The starting design, a 90-residue minibinder, lay against a SUKH-4 family immunity protein from an unclassified Streptomyces.

Target sequence: MARTVPGQEVHVRREARQAQGPPEACRSWLRVGYFPTAIAALNPADGRIYEFSHDGDGNPVLIHRNVESLVRSLIVLKKFCEEREENEDLDPQELRRRIEAFDDLPFAVERSEWNRMYEEIVDGIF

Starting binder sequence: GLLFILEVVNDGDDEKQEEKVPDVLKTIVKVLKKYASASDSFGVSIDLPNASEEKLEEYKKEIQEGVEIPKESANFEVADGKLNINISIK

Predicted complex (target, then binder):
Amino acid sequence: MARTVPGQEVHVRREARQAQGPPEACRSWLRVGYFPTAIAALNPADGRIYEFSHDGDGNPVLIHRNVESLVRSLIVLKKFCEEREENEDLDPQELRRRIEAFDDLPFAVERSEWNRMYEEIVDGIF
Amino acid sequence: GLLFILEVVNDGDDEKQEEKVPDVLKTIVKVLKKYASASDSFGVSIDLPNASEEKLEEYKKEIQEGVEIPKESANFEVADGKLNINISIK
């Protein structure tokens, strides 16, 4: 949960890793990160990134085209948060637009962790 | 700056997952090098509990050879069964 970057970004933490892994059907997948309420894993067959919700039905949700998109998105989030600290009028939709410039998957599914983070930023609780 | 930690984890015996680890790590480092700002710091922690430290040293070597990054910008440490990569773009 705690991070060395301000708390406006995806948290990567062992709690999700240690509490559970990918479901049985996806055991060969490479876990690459942890969101607050989901695991991020790479499917080695297609190189894509999926999330598994802690309380979901075990179905993967496609959230990034590849690991490059995941890392770029995290960098965008960090920079957006830094800019927002200096410019409180920065439109939250700018975060979404910057990520969608290279990957439209993070925000495609309403319940994704990226949509959750976006809604928290809009509501002022992120 | 700030330290950003990503964690690559393989909890099982599945060697197929391990075959992907070097490529994933190289991609992470290349993306950080290309897109991170000069004042940023990022960390990647690789926790492969079934991999020997000798195997982790092989990953470290493969990543260092496959990604051209200045020595002052990256710290690669193998310790306690983990490979930690800390990137601070200068």

The binder's first strand paired with the target's sheet through backbone hydrogen bonds to R31 and G33. Its first helix and second strand covered the target helix bearing V67, V71, I75 and K78, while its N-terminal loop reached target L74 and K78. All structures and binding outcomes described here were predicted, with no experimental measurement. Each trial mutated the reference, the best binder up to that point.

## Trial 1: L2K, F4Q, V31Y

Binder L2 and F4 rested on target K78, F4 also on L74, and V31 on target E68, V71 and R72. The calculation disfavored replacing them. K2 and Q4 drifted toward the target's N-terminus, and Y31 lost target R72. Polar side chains probably suited the loop's greasy surroundings poorly, though the bulky tyrosine may have contributed.

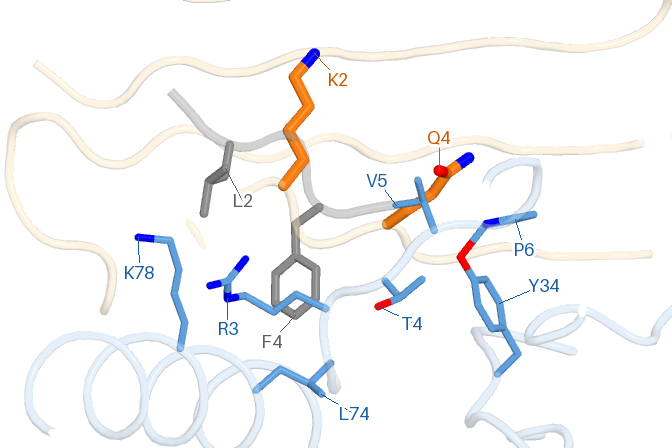
F4Q and L2K near target R3, V5, L74 and K78, with old side chains gray, new ones orange and target residues blue. Here and below, any dashes link polar atoms that lie close in one sampled model; some don't hold up in repeat predictions, and the text doesn't count them.

## Trial 2: L3P, V31T

Binder L3 only grazed target T4, while V31 sat against target E68, V71 and R72. This pair was favored and became the reference. T31 kept the same neighbors, but P3 settled among target P36, L77, M117 and F126, and binder F4 gained target G33 and Y34. Proline restricts the backbone and plausibly seated the loop in this hydrophobic pocket, although it was not tested alone.

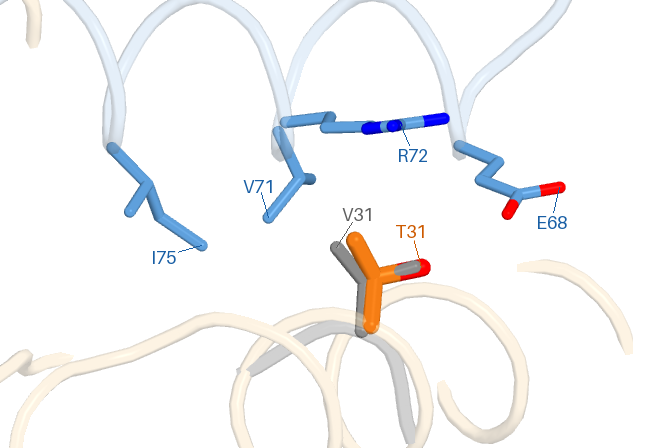
V31T beside target E68, V71, R72 and I75.

## Trial 3: Q17N, T31D, Y35E

Binder Q17 hydrogen-bonded to the backbone of target S28, T31 touched target E68, V71 and R72, and Y35 hydrogen-bonded to target R72. The calculation strongly disfavored the set. The binder moved, N17 kept its hydrogen bond, and E35 lost target R72. D31 lay near target E68, making charge repulsion a likely contributor.

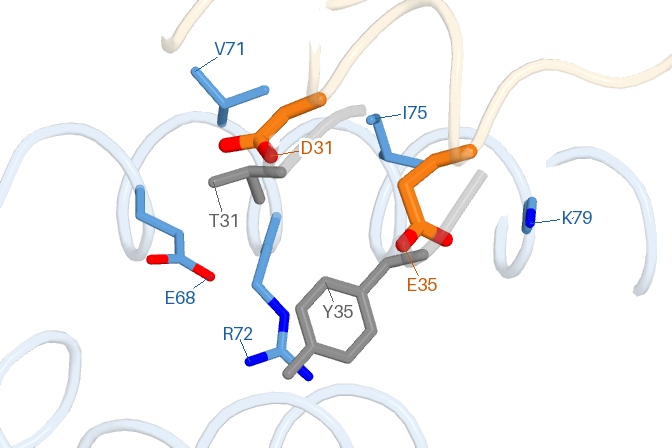
T31D and Y35E with target E68, V71, R72, I75 and K79.

## Trial 4: L2F, Q17L, K20L

Binder L2 lay against target L74, L77 and K78, Q17 against target S28, and K20 against target P44. The combination was favored, and all three mutations were carried forward. F2 and L20 kept their predecessors' partners. L17 gave up a hydrogen bond but spread across target S28, W29, L30 and P44, suggesting that this patch rewarded nonpolar coverage.

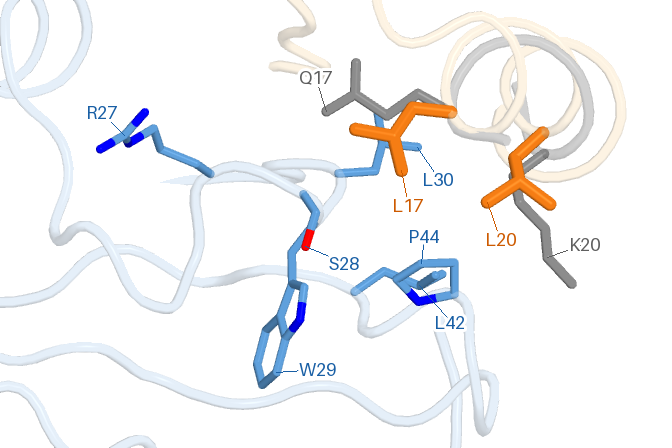
Q17L and K20L beside target S28, W29, L30 and P44.

## Trial 5: P3A, V24F

Binder P3 occupied the pocket around target P36 and M117, and V24 touched target L30 and V67. These mutations were heavily disfavored. The binder changed position, A3 left the pocket, and binder F4 lost target G33 and Y34. Removing proline may have released the loop, or the larger F24, now against target V32 and V67, may have displaced the binder.

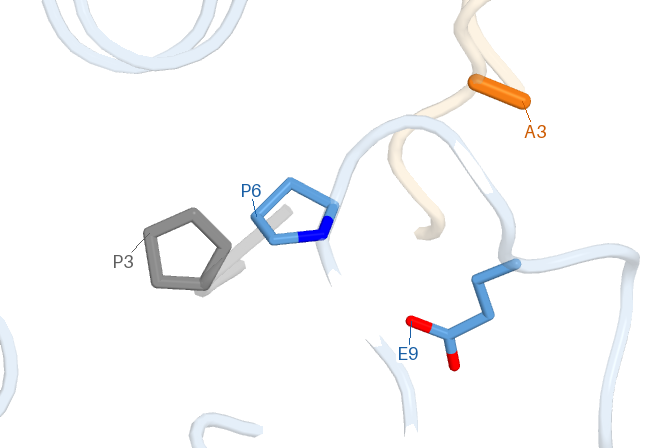
P3A near target P6 and E9, with the old binder overlaid on the new pose.

## Trial 6: F4H, S41M

Binder F4 nestled among target G33, Y34, F35, A40, L70 and L74, whereas S41 merely brushed target K78. The calculation disfavored the pair by a wide margin. Neither new residue held a stable contact, and binder F2 and P3 lost partners too. Histidine, though aromatic, was probably too polar for the phenylalanine's site.

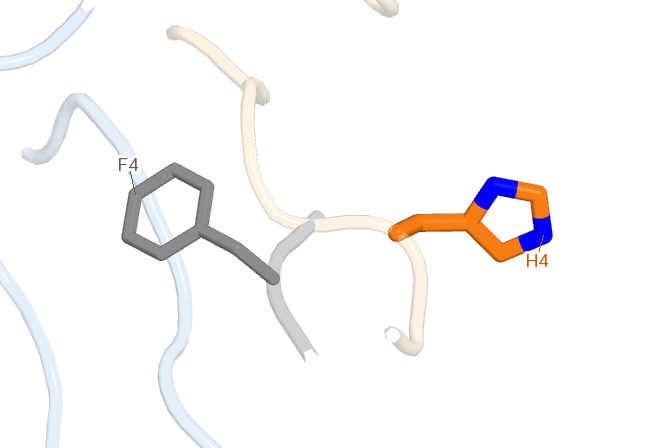
F4H with the old binder overlaid on the new pose and no target residue near enough to draw.

## Trial 7: I5E, Y35V

Binder I5 made a backbone hydrogen bond with target Y34, and Y35 covered target R72 and I75. The variant was disfavored. E5 preserved the backbone bond and added a salt bridge to target R14, but V35 no longer reached target R72. The new ion pair apparently could not offset losses along the helix, where binder V24 also lost target V67.

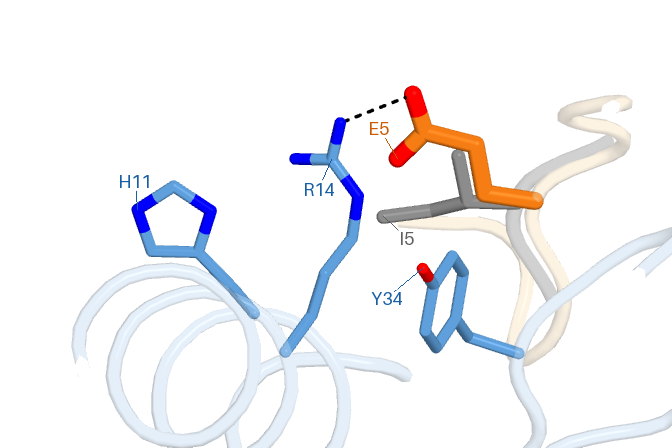
I5E with target H11, R14 and Y34.

## Trial 8: F4E, I28L

Binder F4 filled the site between target F35 and L74, and I28 touched target V67 and V71. The calculation came out strongly against this pair. The binder shifted, E4 ended up outside the site, and L28 kept only target V71. Binder F2 moved onto target F35 and M117 as P3 lost its hold. The cost of burying a carboxylate likely drove the rearrangement.

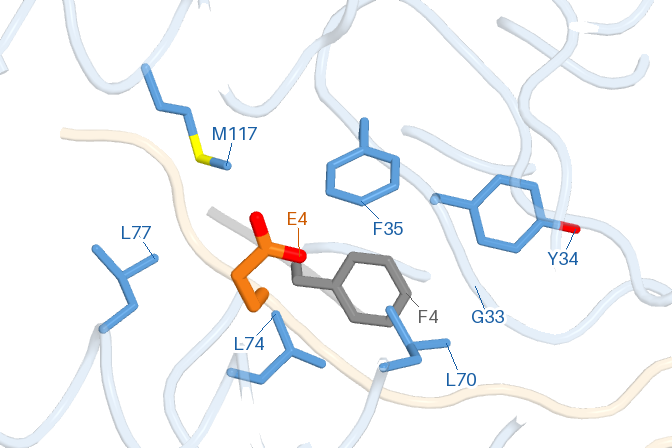
F4E with target G33, Y34, F35, L70, L74, L77 and M117.

## Trial 9: F2L, P3L

Binder F2 rested on target L74, L77 and K78, next to P3 in its pocket. Restoring both starting leucines was strongly disfavored. In the altered pose, L2 met target R3, L3 had no lasting partner, and binder F4 lost target G33, Y34 and F35. Hydrophobicity alone seemed insufficient, since the earlier loop with L2 and P3 had stayed seated.

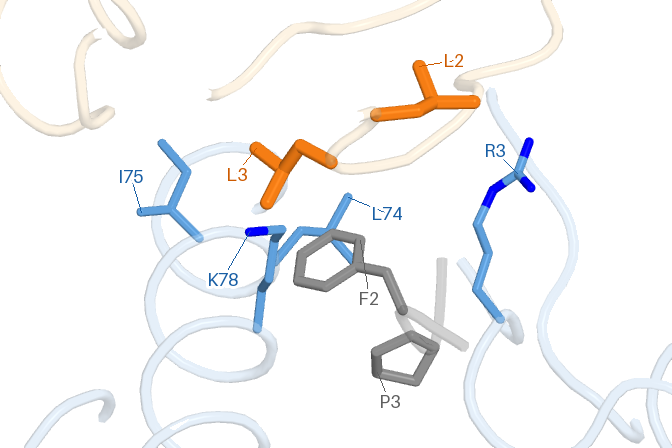
P3L and F2L near target R3, L74, I75 and K78, with the old binder overlaid on the new pose.

## Trial 10: I5S, T27N

Binder I5 bonded through its backbone to target Y34, and T27 touched target V67 and E68. The calculation was essentially indifferent, and the reference stayed. S5 kept the bond, while N27 retained only target V67. Position 5 apparently did not need a large hydrophobic side chain to pair with the sheet.

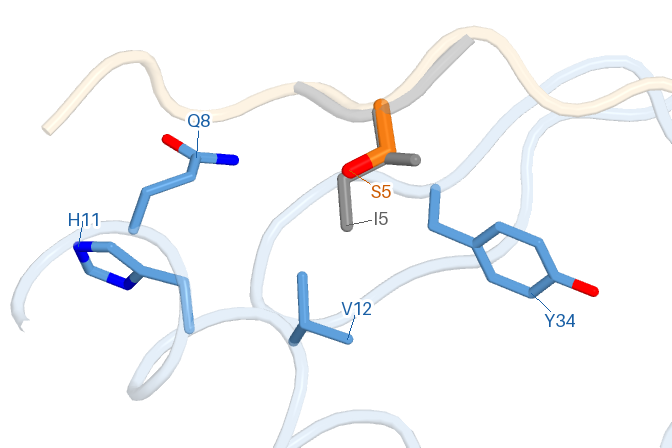
I5S with target Q8, H11, V12 and Y34.

## Trial 11: F4Y, L32R, Y35R

Binder F4 sat in its hydrophobic site, L32 on target V71 and I75, and Y35 on target R72 and I75. This set was sharply disfavored. No reliable binding arrangement emerged, so contacts could not explain the result. A buried hydroxyl, or arginines facing a partly greasy helix bearing target R72, could each have been costly.

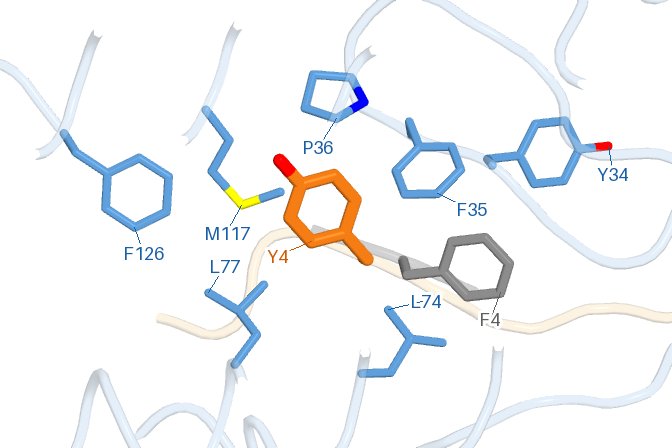
F4Y with target Y34, F35, P36, L74, L77, M117 and F126.

## Trial 12: L17E, A36P

Binder L17 spanned target S28, W29, L30 and P44, while A36 skimmed target I75. The calculation disfavored the change. E17 retained only target S28, and P36 of the binder made no persistent contact. Lost nonpolar coverage was a likely cause, though proline might also have strained the turn after the helix.

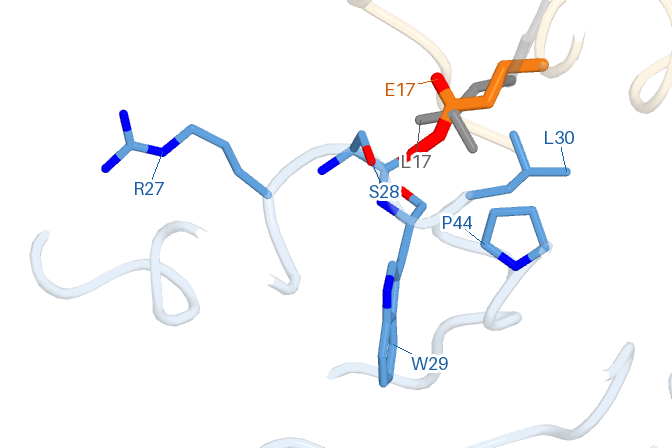
L17E with target R27, S28, W29, L30 and P44.

## Trial 13: V24I, T31V

Binder V24 touched target L30 and V67, and T31 touched target E68, V71 and R72. These conservative swaps were disfavored. V31 kept the same neighbors, but I24 traded its partners for target L42. Together with V24F, this hinted at limited room at position 24, although losing the threonine hydroxyl may also have mattered.

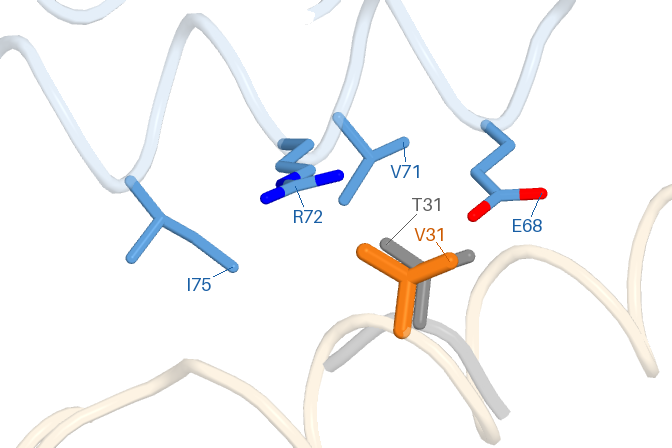
T31V beside target E68, V71, R72 and I75.

## Trial 14: F4V, V9Q

Binder F4 reached into the site beside target F35, and V9 paired with target R31. The outcome was a large drop in the calculation's favor. Q9 preserved the contacts with target R31, whereas V4 touched only target L74, and binder P3 lost target L77 and M117. Valine was probably too small to fill the site and support the neighboring proline.

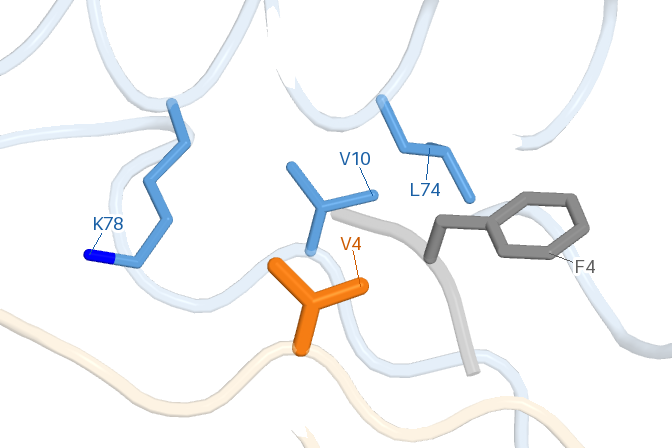
F4V near target V10, L74 and K78, with the old binder overlaid on the new pose.

## Trial 15: F2L, F42L

Binder F2 covered target L74, L77 and K78, and F42 covered target I75 and K78. The leucine pair was disfavored. L2 lost target L74, while L42 of the binder kept its partners. The aromatic rings likely covered this helix more fully. The milder penalty than in trial 9 again pointed to the value of binder P3.

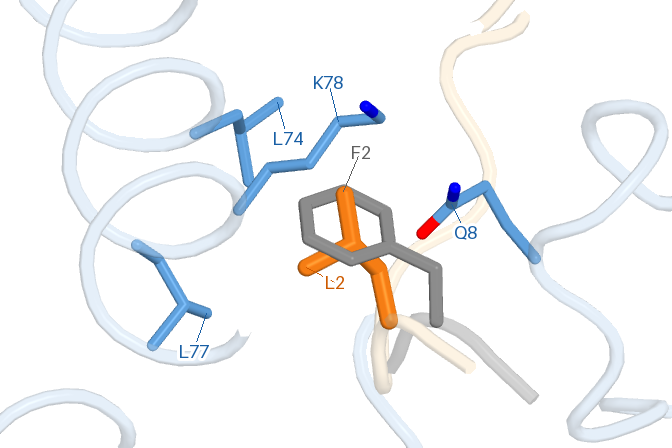
F2L with target Q8, L74, L77 and K78.

## Trial 16: F2P, I5V, V8D

Binder F2 lay on the target helix near L77, I5 bonded to target Y34, and V8 touched target L30. The calculation strongly disfavored the trio. None of the new residues stayed in contact, and the binder slid toward target V10 and V12. Losing the aromatic ring and placing a charge beside target L30 may both have undone the fit.

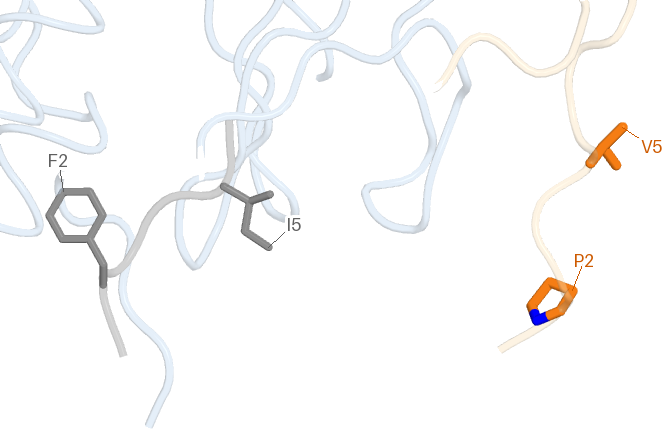
I5V and F2P with the old binder overlaid on the new pose and no target residue near enough to draw.

## Trial 17: D14Q, L20V, S37T

Binder L20 leaned on target P44, while D14 and S37 lightly touched target S28 and K79, respectively. The variant was disfavored. The binder repositioned, Q14 lost contact, and T37 met target K79. V20 scarcely reached target L42 and P44, so its shortness may have cost more than new salt bridges to target R17 returned.

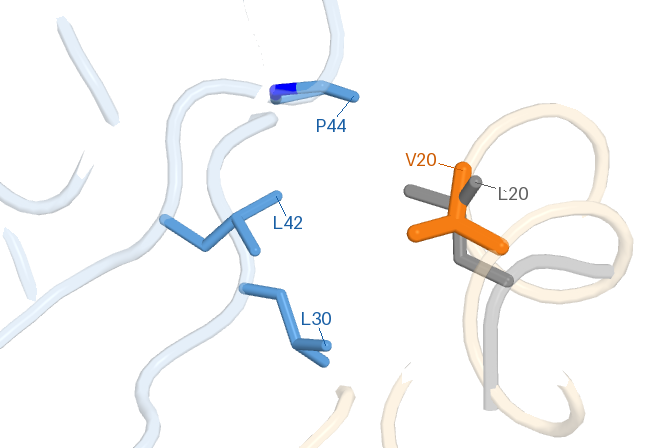
L20V with target L30, L42 and P44.

## Trial 18: I5Q, A36M

Binder I5 held its backbone bond to target Y34, and A36 made only glancing contact with target I75. The calculation favored this pair, which became the reference. Q5 kept the bond, and M36 settled against target I75. Binder S41 gained a hydrogen bond to target K78, and F42 reached target L74. Methionine's longer reach offered a plausible explanation, though it was not isolated from I5Q.

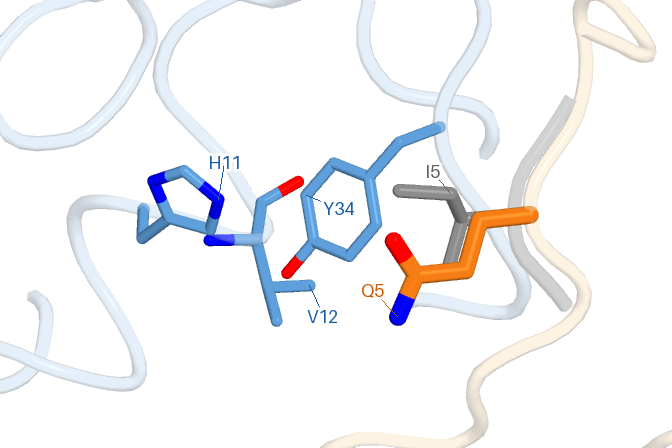
I5Q with target H11, V12 and Y34.

## Trial 19: L17V, Y35E

Binder L17 covered target S28, W29, L30 and P44, and Y35 lay across target R72 and I75. The pair was neither favored nor disfavored, so the reference stood. V17 kept only target L30 and P44, while E35 formed a salt bridge with target R72. These effects may have canceled, and the tolerance of Y35E here cast further suspicion on T31D in trial 3.

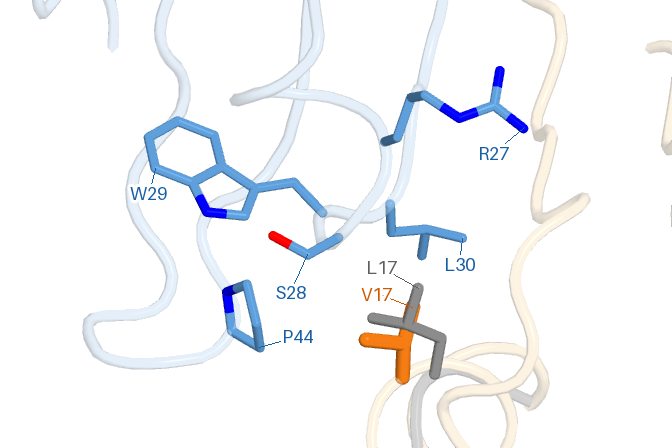
L17V with target R27, S28, W29, L30 and P44.

## What the predictions favored

The best design came from trial 18 and carried L2F, L3P, I5Q, Q17L, K20L, V31T and A36M. The calculation favored it greatly over the start and modelled its interface with confidence.

Final binder sequence: GFPFQLEVVNDGDDEKLEELVPDVLKTIVKTLKKYMSASDSFGVSIDLPNASEEKLEEYKKEIQEGVEIPKESANFEVADGKLNINISIK

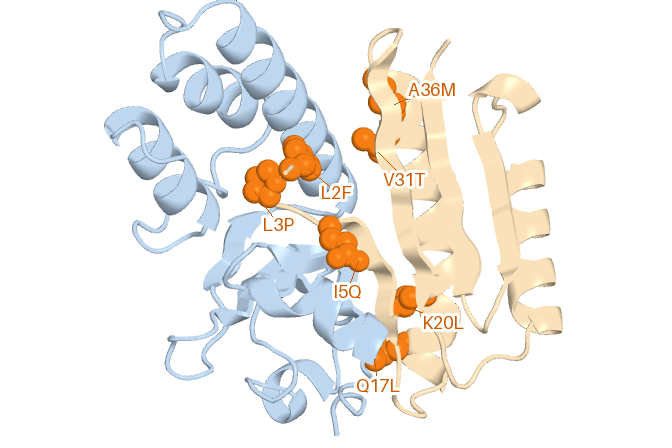
The final complex, with the target pale blue, the binder pale orange and side chains differing from the start as orange spheres.

Above all, the predictions favored a binder loop of F2, P3 and F4: an aromatic ring over target L74, L77 and K78, proline in the pocket of target P36, M117 and F126, and phenylalanine against target F35, A40 and L70. Every variant that replaced F4, or P3 once installed, was disfavored, though each carried other mutations too.

The following strand paired with target R31 to Y34 through its backbone, and position 5 accepted serine or glutamine. Nonpolar side chains suited binder positions 17 and 20, over target L30 and P44. Along the target helix, the preferred binder residues were compact V24 and T31, hydrophobic I28, L32, M36 and F42, and tyrosine or possibly glutamate at 35, facing target R72.

The predictions argued against polar or undersized residues at binder position 4, extra bulk at 24, and acidic residues at 8, 17 or 31. Added salt bridges did not make up for lost nonpolar contact in these models.